# A helical minibinder against a Streptomycetaceae carrier domain

The target is a carrier domain-containing protein from Streptomycetaceae, and the sequence used may represent just one domain of it.

Target sequence: MSPVQSILRSALTAKFEVPGSAIVPEASLESLGLDSLSLAELALILQEELGVKVEEHETAGSTTVGELSRVLLAKCATATAGAQ

The site is a largely helical surface where the hydrophobic Leu37, Ala40, Leu44 and Ile45 lie among the polar Ser36, Ser38 and Gln47 and the acidic Asp35, Glu41, Glu48 and Glu56. The binder is a 94-residue miniprotein that approaches it with helices 3 and 4.

Starting binder: QREREREMEEAIEAFEELIEFFDPEEAERVMRRLERDPEARRRFLKALATLVRIHRRLRRQADDEEAREELRRFLRRYAEELKEYLRVYLDLAR

Predicted starting complex, target first:
Amino acid sequence: MSPVQSILRSALTAKFEVPGSAIVPEASLESLGLDSLSLAELALILQEELGVKVEEHETAGSTTVGELSRVLLAKCATATAGAQ
Amino acid sequence: QREREREMEEAIEAFEELIEFFDPEEAERVMRRLERDPEARRRFLKALATLVRIHRRLRRQADDEEAREELRRFLRRYAEELKEYLRVYLDLAR
């Protein structure tokens, strides 16, 4: 599991009390029980933990865990390349 | 229409102040007054706790004035969603 995927999973389980078994790529964030305020909080958590800008639409309720993971991986890859 | 906008702005300012000066003991007193509607109590306390955590994160990333401005923008953005929670809060303030 990549560091990005580990951070996302940890945030959902530890901070939002999502059961680990529910965290599958096809699950939408709203299906995990996150309301609009929690989704906004999630974006800020990920932004702080990963050091990349996370836009509000990227953690929409209809966004799946898999989609969010891919977006975060892409952002972190770009940030690392830019830092060199 | 303008009266409604004014009421909304006043509620945002009150909510902003509540979040800025959040006190767990004060939250407990508010909780006692919400006992007549447990579902509203749950939603209100969850929203308040989430907003407090958002504010704390904003303050870690910016100075106090900048963080306050961002919180105010956030409250305006979500004002319609917060309307029911604000109504419960305003009822308790009476």

All structures and binding outcomes here are computer predictions, not measurements. Each step introduces mutations into the reference, meaning the best binder so far, and is compared with it.

## Around target Leu37 and the neighbouring helical face

Step 1 makes A49G and L82I, and predicted binding goes down. In the reference, binder Ala49 has no steady target contact and Leu82 only grazes target Leu37. The variant cannot be placed on the target with confidence. Glycine and β-branched isoleucine both favor helices less than the residues they replace, so the cost may lie in the binder's own structure. The starting design remains the reference.

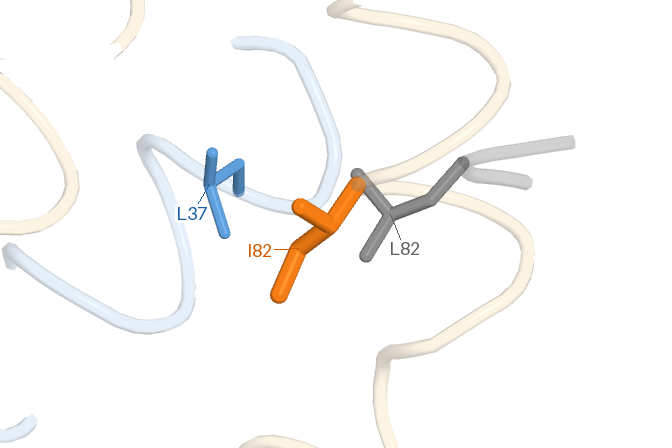
Binder mutation L82I beside target Leu37, with the old side chain in gray, the new one in orange and target residues in blue. These views use one predicted model apiece and draw its polar contacts as dashes; the text follows the consensus of the predictions, so the two can differ.

In step 2, grafting E39R, A47N, H55R and Y78F onto the reference improves its modelled grip. Binder Ala47 hardly reached target Leu37, whereas Asn47 packs against it. Phe78 keeps the contact that Tyr78 made with the same leucine, without the hydroxyl. Positions 39 and 55 make no steady contact before or after. Fuller enclosure of Leu37 is a plausible explanation, though no single mutation can be credited. All four are carried forward.

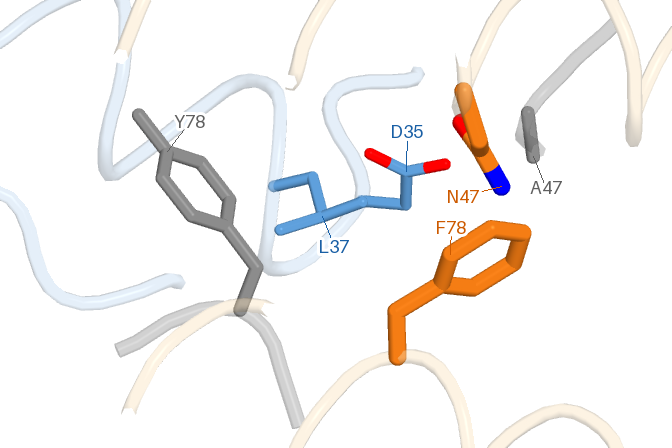
Y78F and A47N near target Asp35 and Leu37, with the old binder laid onto the new pose.

If R57E, R77K, F78L and E81Q are made, as in step 3, the binder is expected to bind far worse. In the reference, binder Arg57 lies against target Leu44 and Ile45 and forms a salt bridge with Glu48, although it also sits near the like-charged Lys15. Binder Arg77 pairs with target Glu56, Phe78 covers Leu37, and Glu81 hydrogen-bonds to Ser36. No reliable pose emerges for the variant. Placing a glutamate near target Glu48 may contribute, but too much changes at once to tell, and the set is dropped.

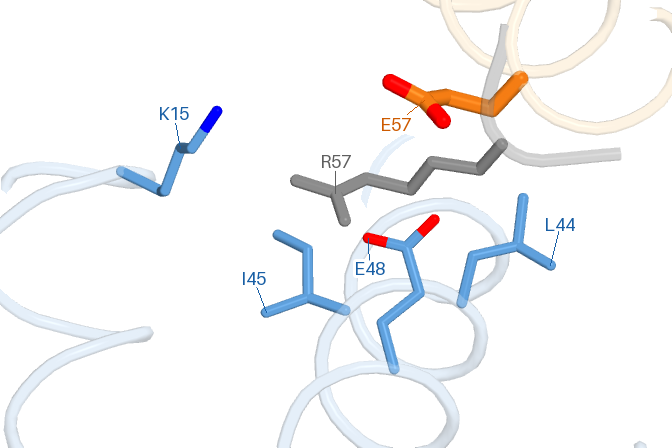
R57E among target Lys15, Leu44, Ile45 and Glu48.

Step 4 pairs N47F with E81N, and the predicted outcome is a large loss of affinity. Binder Asn47 had rested on target Leu37 and Glu81 had bonded to Ser36, but the binding mode is now uncertain. A phenyl ring may be too bulky at 47, or the shorter asparagine at 81 may fall short of the serine. Neither is kept.

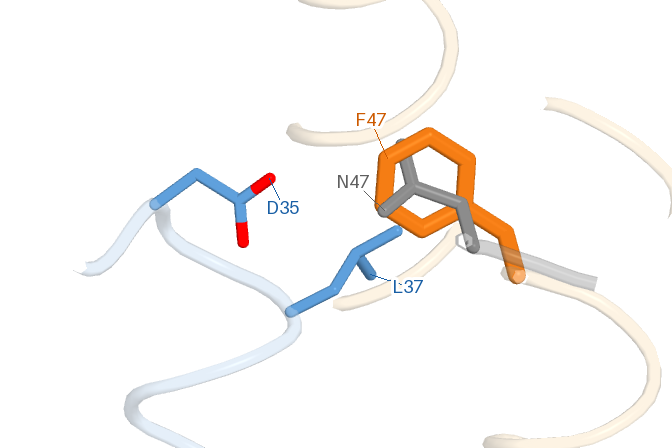
N47F beside target Asp35 and Leu37.

The step 5 variant, with K46T, R57K, F74Y and E81K, has much lower computed affinity than the reference. Binder Lys46 had brushed target Asp35 and Ser38, and Phe74 had packed against Ala40. Lysine preserves the charge at 57, but at 81 it replaces a hydrogen-bond acceptor with a cation beside target Ser36. With no dependable pose, the responsibility cannot be divided, and the reference stands.

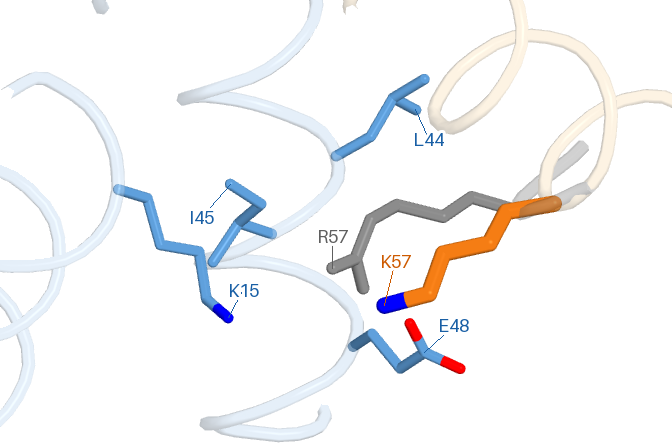
R57K near target Lys15, Leu44, Ile45 and Glu48, with the variant laid onto the earlier design's pose.

For E20K and R68A in step 6, the predicted change in binding is an increase. Neither binder position, in helix 1 and helix 4 respectively, touches the target steadily before or after, so the contacts do not explain the result. Both mutations join the reference.

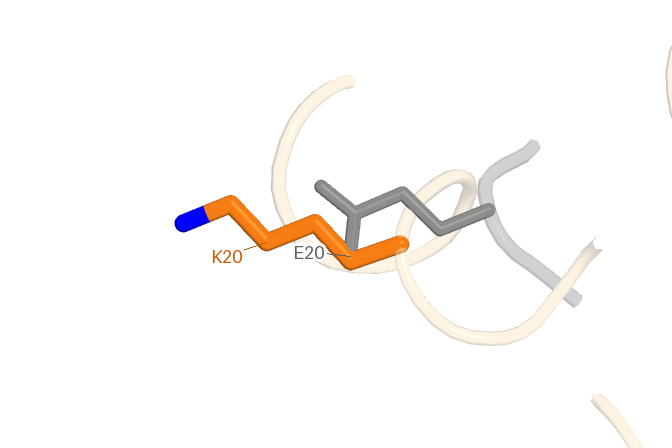
E20K, with no target residue close enough to be drawn.

## Helix 3 along target Glu41 and Leu44

Make T50S alone, as step 7 does, and predicted binding falls sharply. Binder Thr50 packs against both target Leu37 and Glu41. Ser50 forms a hydrogen bond to Glu41 but loses that packing. The two side chains differ by just a methyl group, which suggests that filling this space matters more than adding a polar bond that must compete with water. Threonine stays.

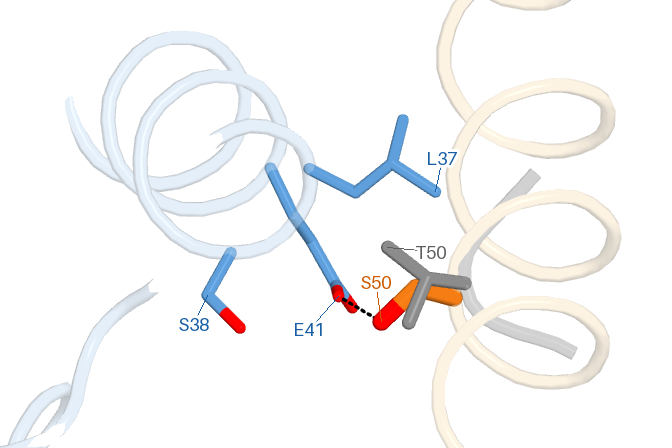
T50S beside target Leu37, Ser38 and Glu41.

Introducing I54T and R57F in step 8 greatly loosens the modelled grip, leaving no trustworthy pose. Binder Ile54 had packed against target Glu41 and Leu44, and threonine offers a smaller, more polar surface there. Phenylalanine at 57 exchanges a flexible, charged chain for a rigid ring over target Leu44 and Ile45. Either could disturb the fit, and both are discarded.

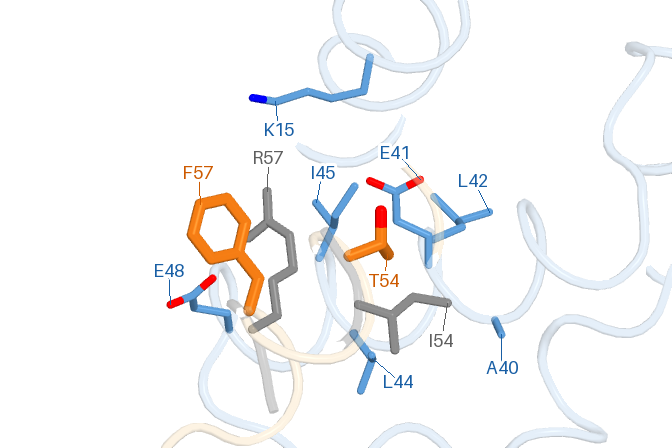
R57F and I54T near target Glu41, Leu44, Ile45 and Glu48, with the variant laid onto the earlier design's pose.

With R32A and R57L, step 9 gives a binder expected to bind better. Position 32, in binder helix 2, has no steady target contact in either form. Leu57 retains the arginine's packing on target Leu44 and Ile45, while both the salt bridge to Glu48 and the like-charge encounter with Lys15 disappear. That salt bridge is therefore dispensable in this model. An aliphatic side chain probably suits the hydrophobic patch, although R32A may share the credit. Both are adopted.

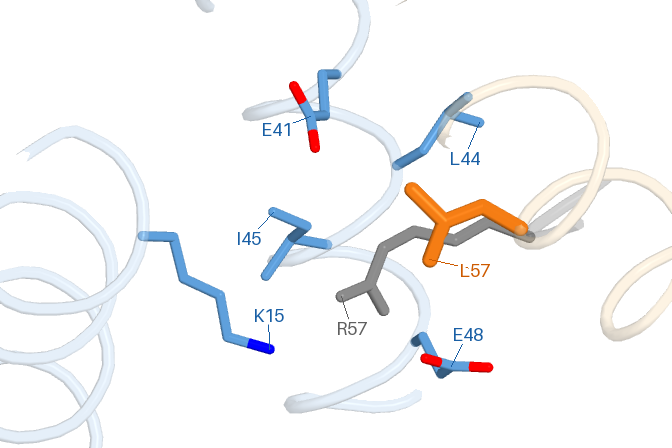
R57L among target Lys15, Glu41, Leu44, Ile45 and Glu48.

Step 10 combines L51F, I54A, R60Q and R73H, with a steep loss of affinity predicted. In the reference, binder Leu51 meets target Leu37, Ile54 meets Glu41 and Leu44, and Arg60 and Arg73 form salt bridges with Glu48 and Glu56 respectively. The variant has no well-defined placement. It enlarges one packing residue, shrinks another and removes positive charge opposite acidic partners, any of which might be costly. None is retained.

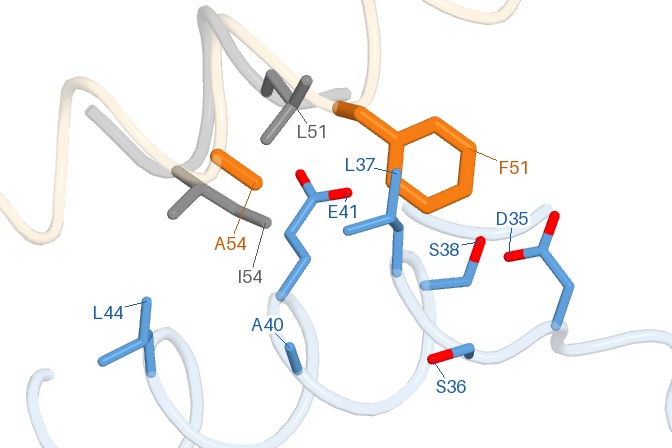
I54A and L51F near target Leu37, Ala40, Glu41 and Leu44, with the variant laid onto the earlier design's pose.

## The end of helix 3 and the adjoining loop

The single mutation Q61R in step 11 leaves computed affinity far below that of the reference. Binder Gln61 hydrogen-bonds to the backbone of target Leu44 and to Gln47, and with arginine the model no longer settles on a pose. The nearby target Glu48 might seem to invite a positive charge, but the glutamine amide, which both donates and accepts hydrogen bonds, apparently has the better reach and geometry. Gln61 remains.

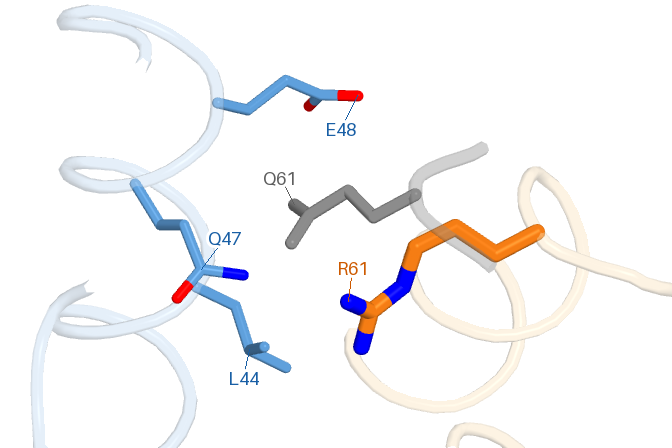
Q61R beside target Leu44, Gln47 and Glu48.

For A62L in step 12, the predicted change is a rise in binding. This binder loop position makes no steady target contact as either alanine or leucine. The benefit belongs to this one mutation, but the contacts offer no reason for it. Leu62 is carried forward.

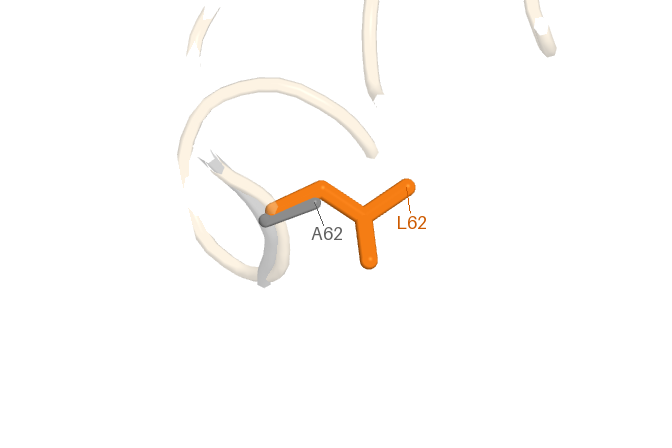
A62L, with no target residue near enough to be shown.

## Side chains facing target Leu37, Ala40 and Leu44

When step 13 makes N47M, L57F, R60N and F74H, predicted binding drops heavily. The mutations alter binder contacts across the site: Asn47 on target Leu37, Leu57 on Leu44 and Ile45, Arg60 with Glu48, and Phe74 on Leu37 and Ala40. No convincing complex results. Lost charge pairing and a more polar ring at 74 are possible causes, as is phenylalanine at 57, which has still not been tested alone. The reference is unchanged.

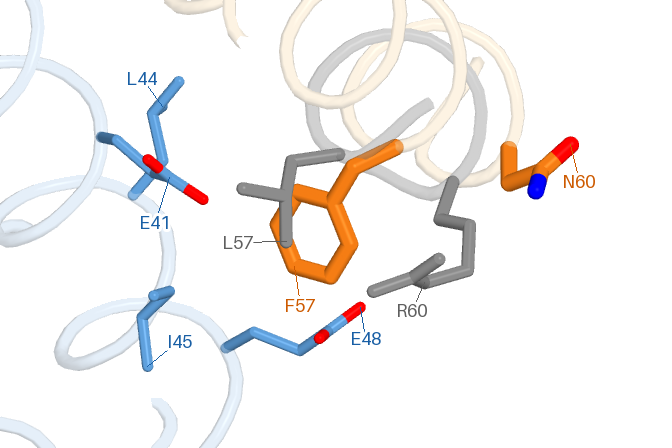
L57F and R60N near target Glu41, Leu44, Ile45 and Glu48, with the variant laid onto the earlier design's pose.

Grafting on D23P and F74I in step 14 weakens the modelled grip. Binder loop position 23 has no steady target contact either way. Where Phe74 packed against target Leu37 and Ala40, Ile74 only skims them, and the hydrogen bond from binder Lys46 to target Ser38 is also lost. Isoleucine seems to lack the ring's reach, although an indirect effect of the proline cannot be excluded. The pair is set aside.

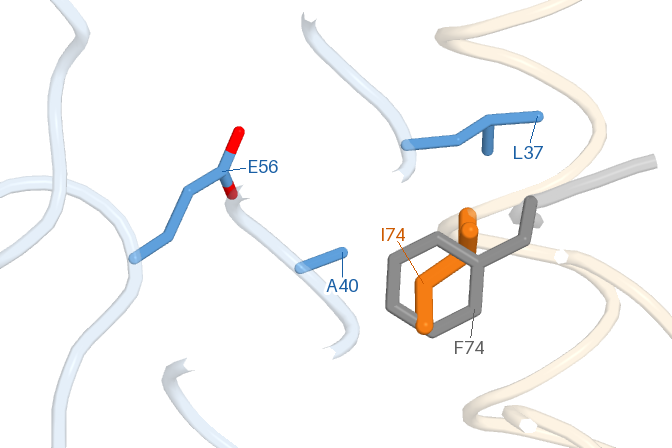
F74I near target Leu37, Ala40 and Glu56.

If L57A and F78M are made, as in step 15, much weaker binding is expected, and the pose becomes uncertain. Alanine is probably too short to replace binder Leu57 over target Leu44 and Ile45. Methionine substitutes a flexible chain for the Phe78 ring against target Leu37. Both are nonpolar, so hydrophobic character alone appears insufficient, and neither is taken up.

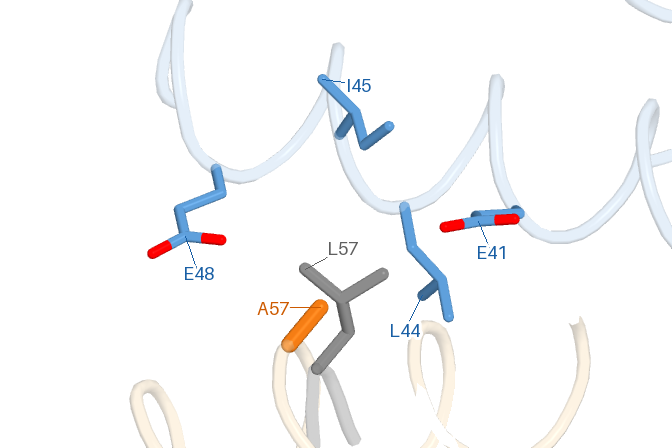
L57A beside target Glu41, Leu44, Ile45 and Glu48.

Step 16 joins N47H with Q61F, and the predicted outcome is a major loss of affinity, with no assured placement on the target. Histidine puts a ring where binder Asn47 fitted against target Leu37. Phenylalanine cannot reproduce the side-chain hydrogen bonds of binder Gln61 to target Leu44 and Gln47. This agrees with the sensitivity of position 61 in step 11, though N47H may also contribute. Both are left out.

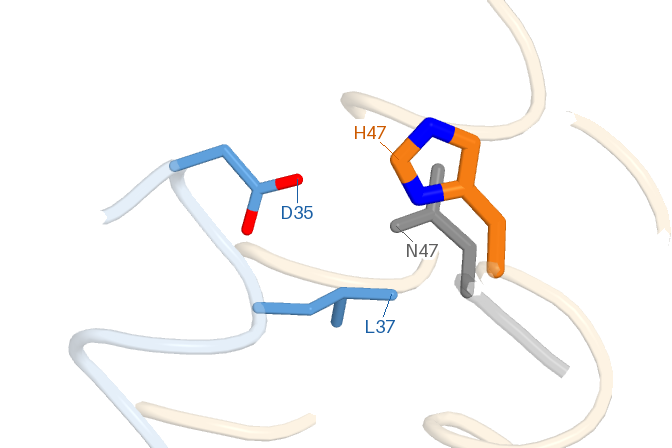
N47H near target Asp35 and Leu37, with the variant laid onto the earlier design's pose.

## The assembled interface

The best design overall is the reference from step 12, carrying E20K, R32A, E39R, A47N, H55R, R57L, A62L, R68A and Y78F. Its predicted binding is far better than that of the starting design, and its interface is modelled with confidence.

Final binder: QREREREMEEAIEAFEELIKFFDPEEAERVMARLERDPRARRRFLKNLATLVRIRRLLRRQLDDEEAAEELRRFLRRFAEELKEYLRVYLDLAR

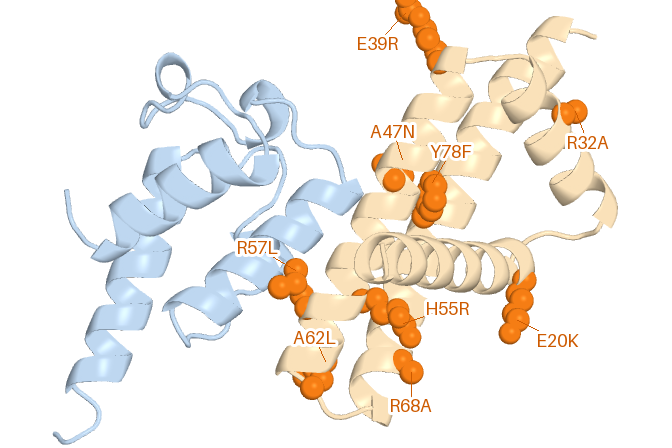
The whole final complex, with the target in pale blue, the binder in pale orange and side chains that differ from the start as orange spheres.

The predictions favor close, well-sized packing around two target leucines. Target Leu37 is enclosed by binder Asn47, Thr50, Leu51, Phe74 and Phe78, with Phe74 also covering Ala40. Target Leu44 takes the aliphatic binder residues Ile54, Leu57 and Leu58, with Leu57 extending to Ile45.

Around this core, the favored design sets positive charges against the target's acids: binder Lys46 with Asp35, Arg53 with Glu41, Arg60 with Glu48 and Arg77 with Glu56. Hydrogen bonds run from binder Lys46 to target Ser38, from Glu81 to Ser36, and from Gln61 to Gln47 and the Leu44 backbone.

The clearest preferences, each from a single mutation, are for threonine over serine at binder position 50, glutamine over arginine at 61 and, for reasons unexplained, leucine over alanine at 62. More tentatively, since these mutations came in groups, the predictions argue against bulky side chains at 47, smaller ones at 54, alanine or an aromatic ring at 57, and giving up Phe74, Phe78 or Glu81.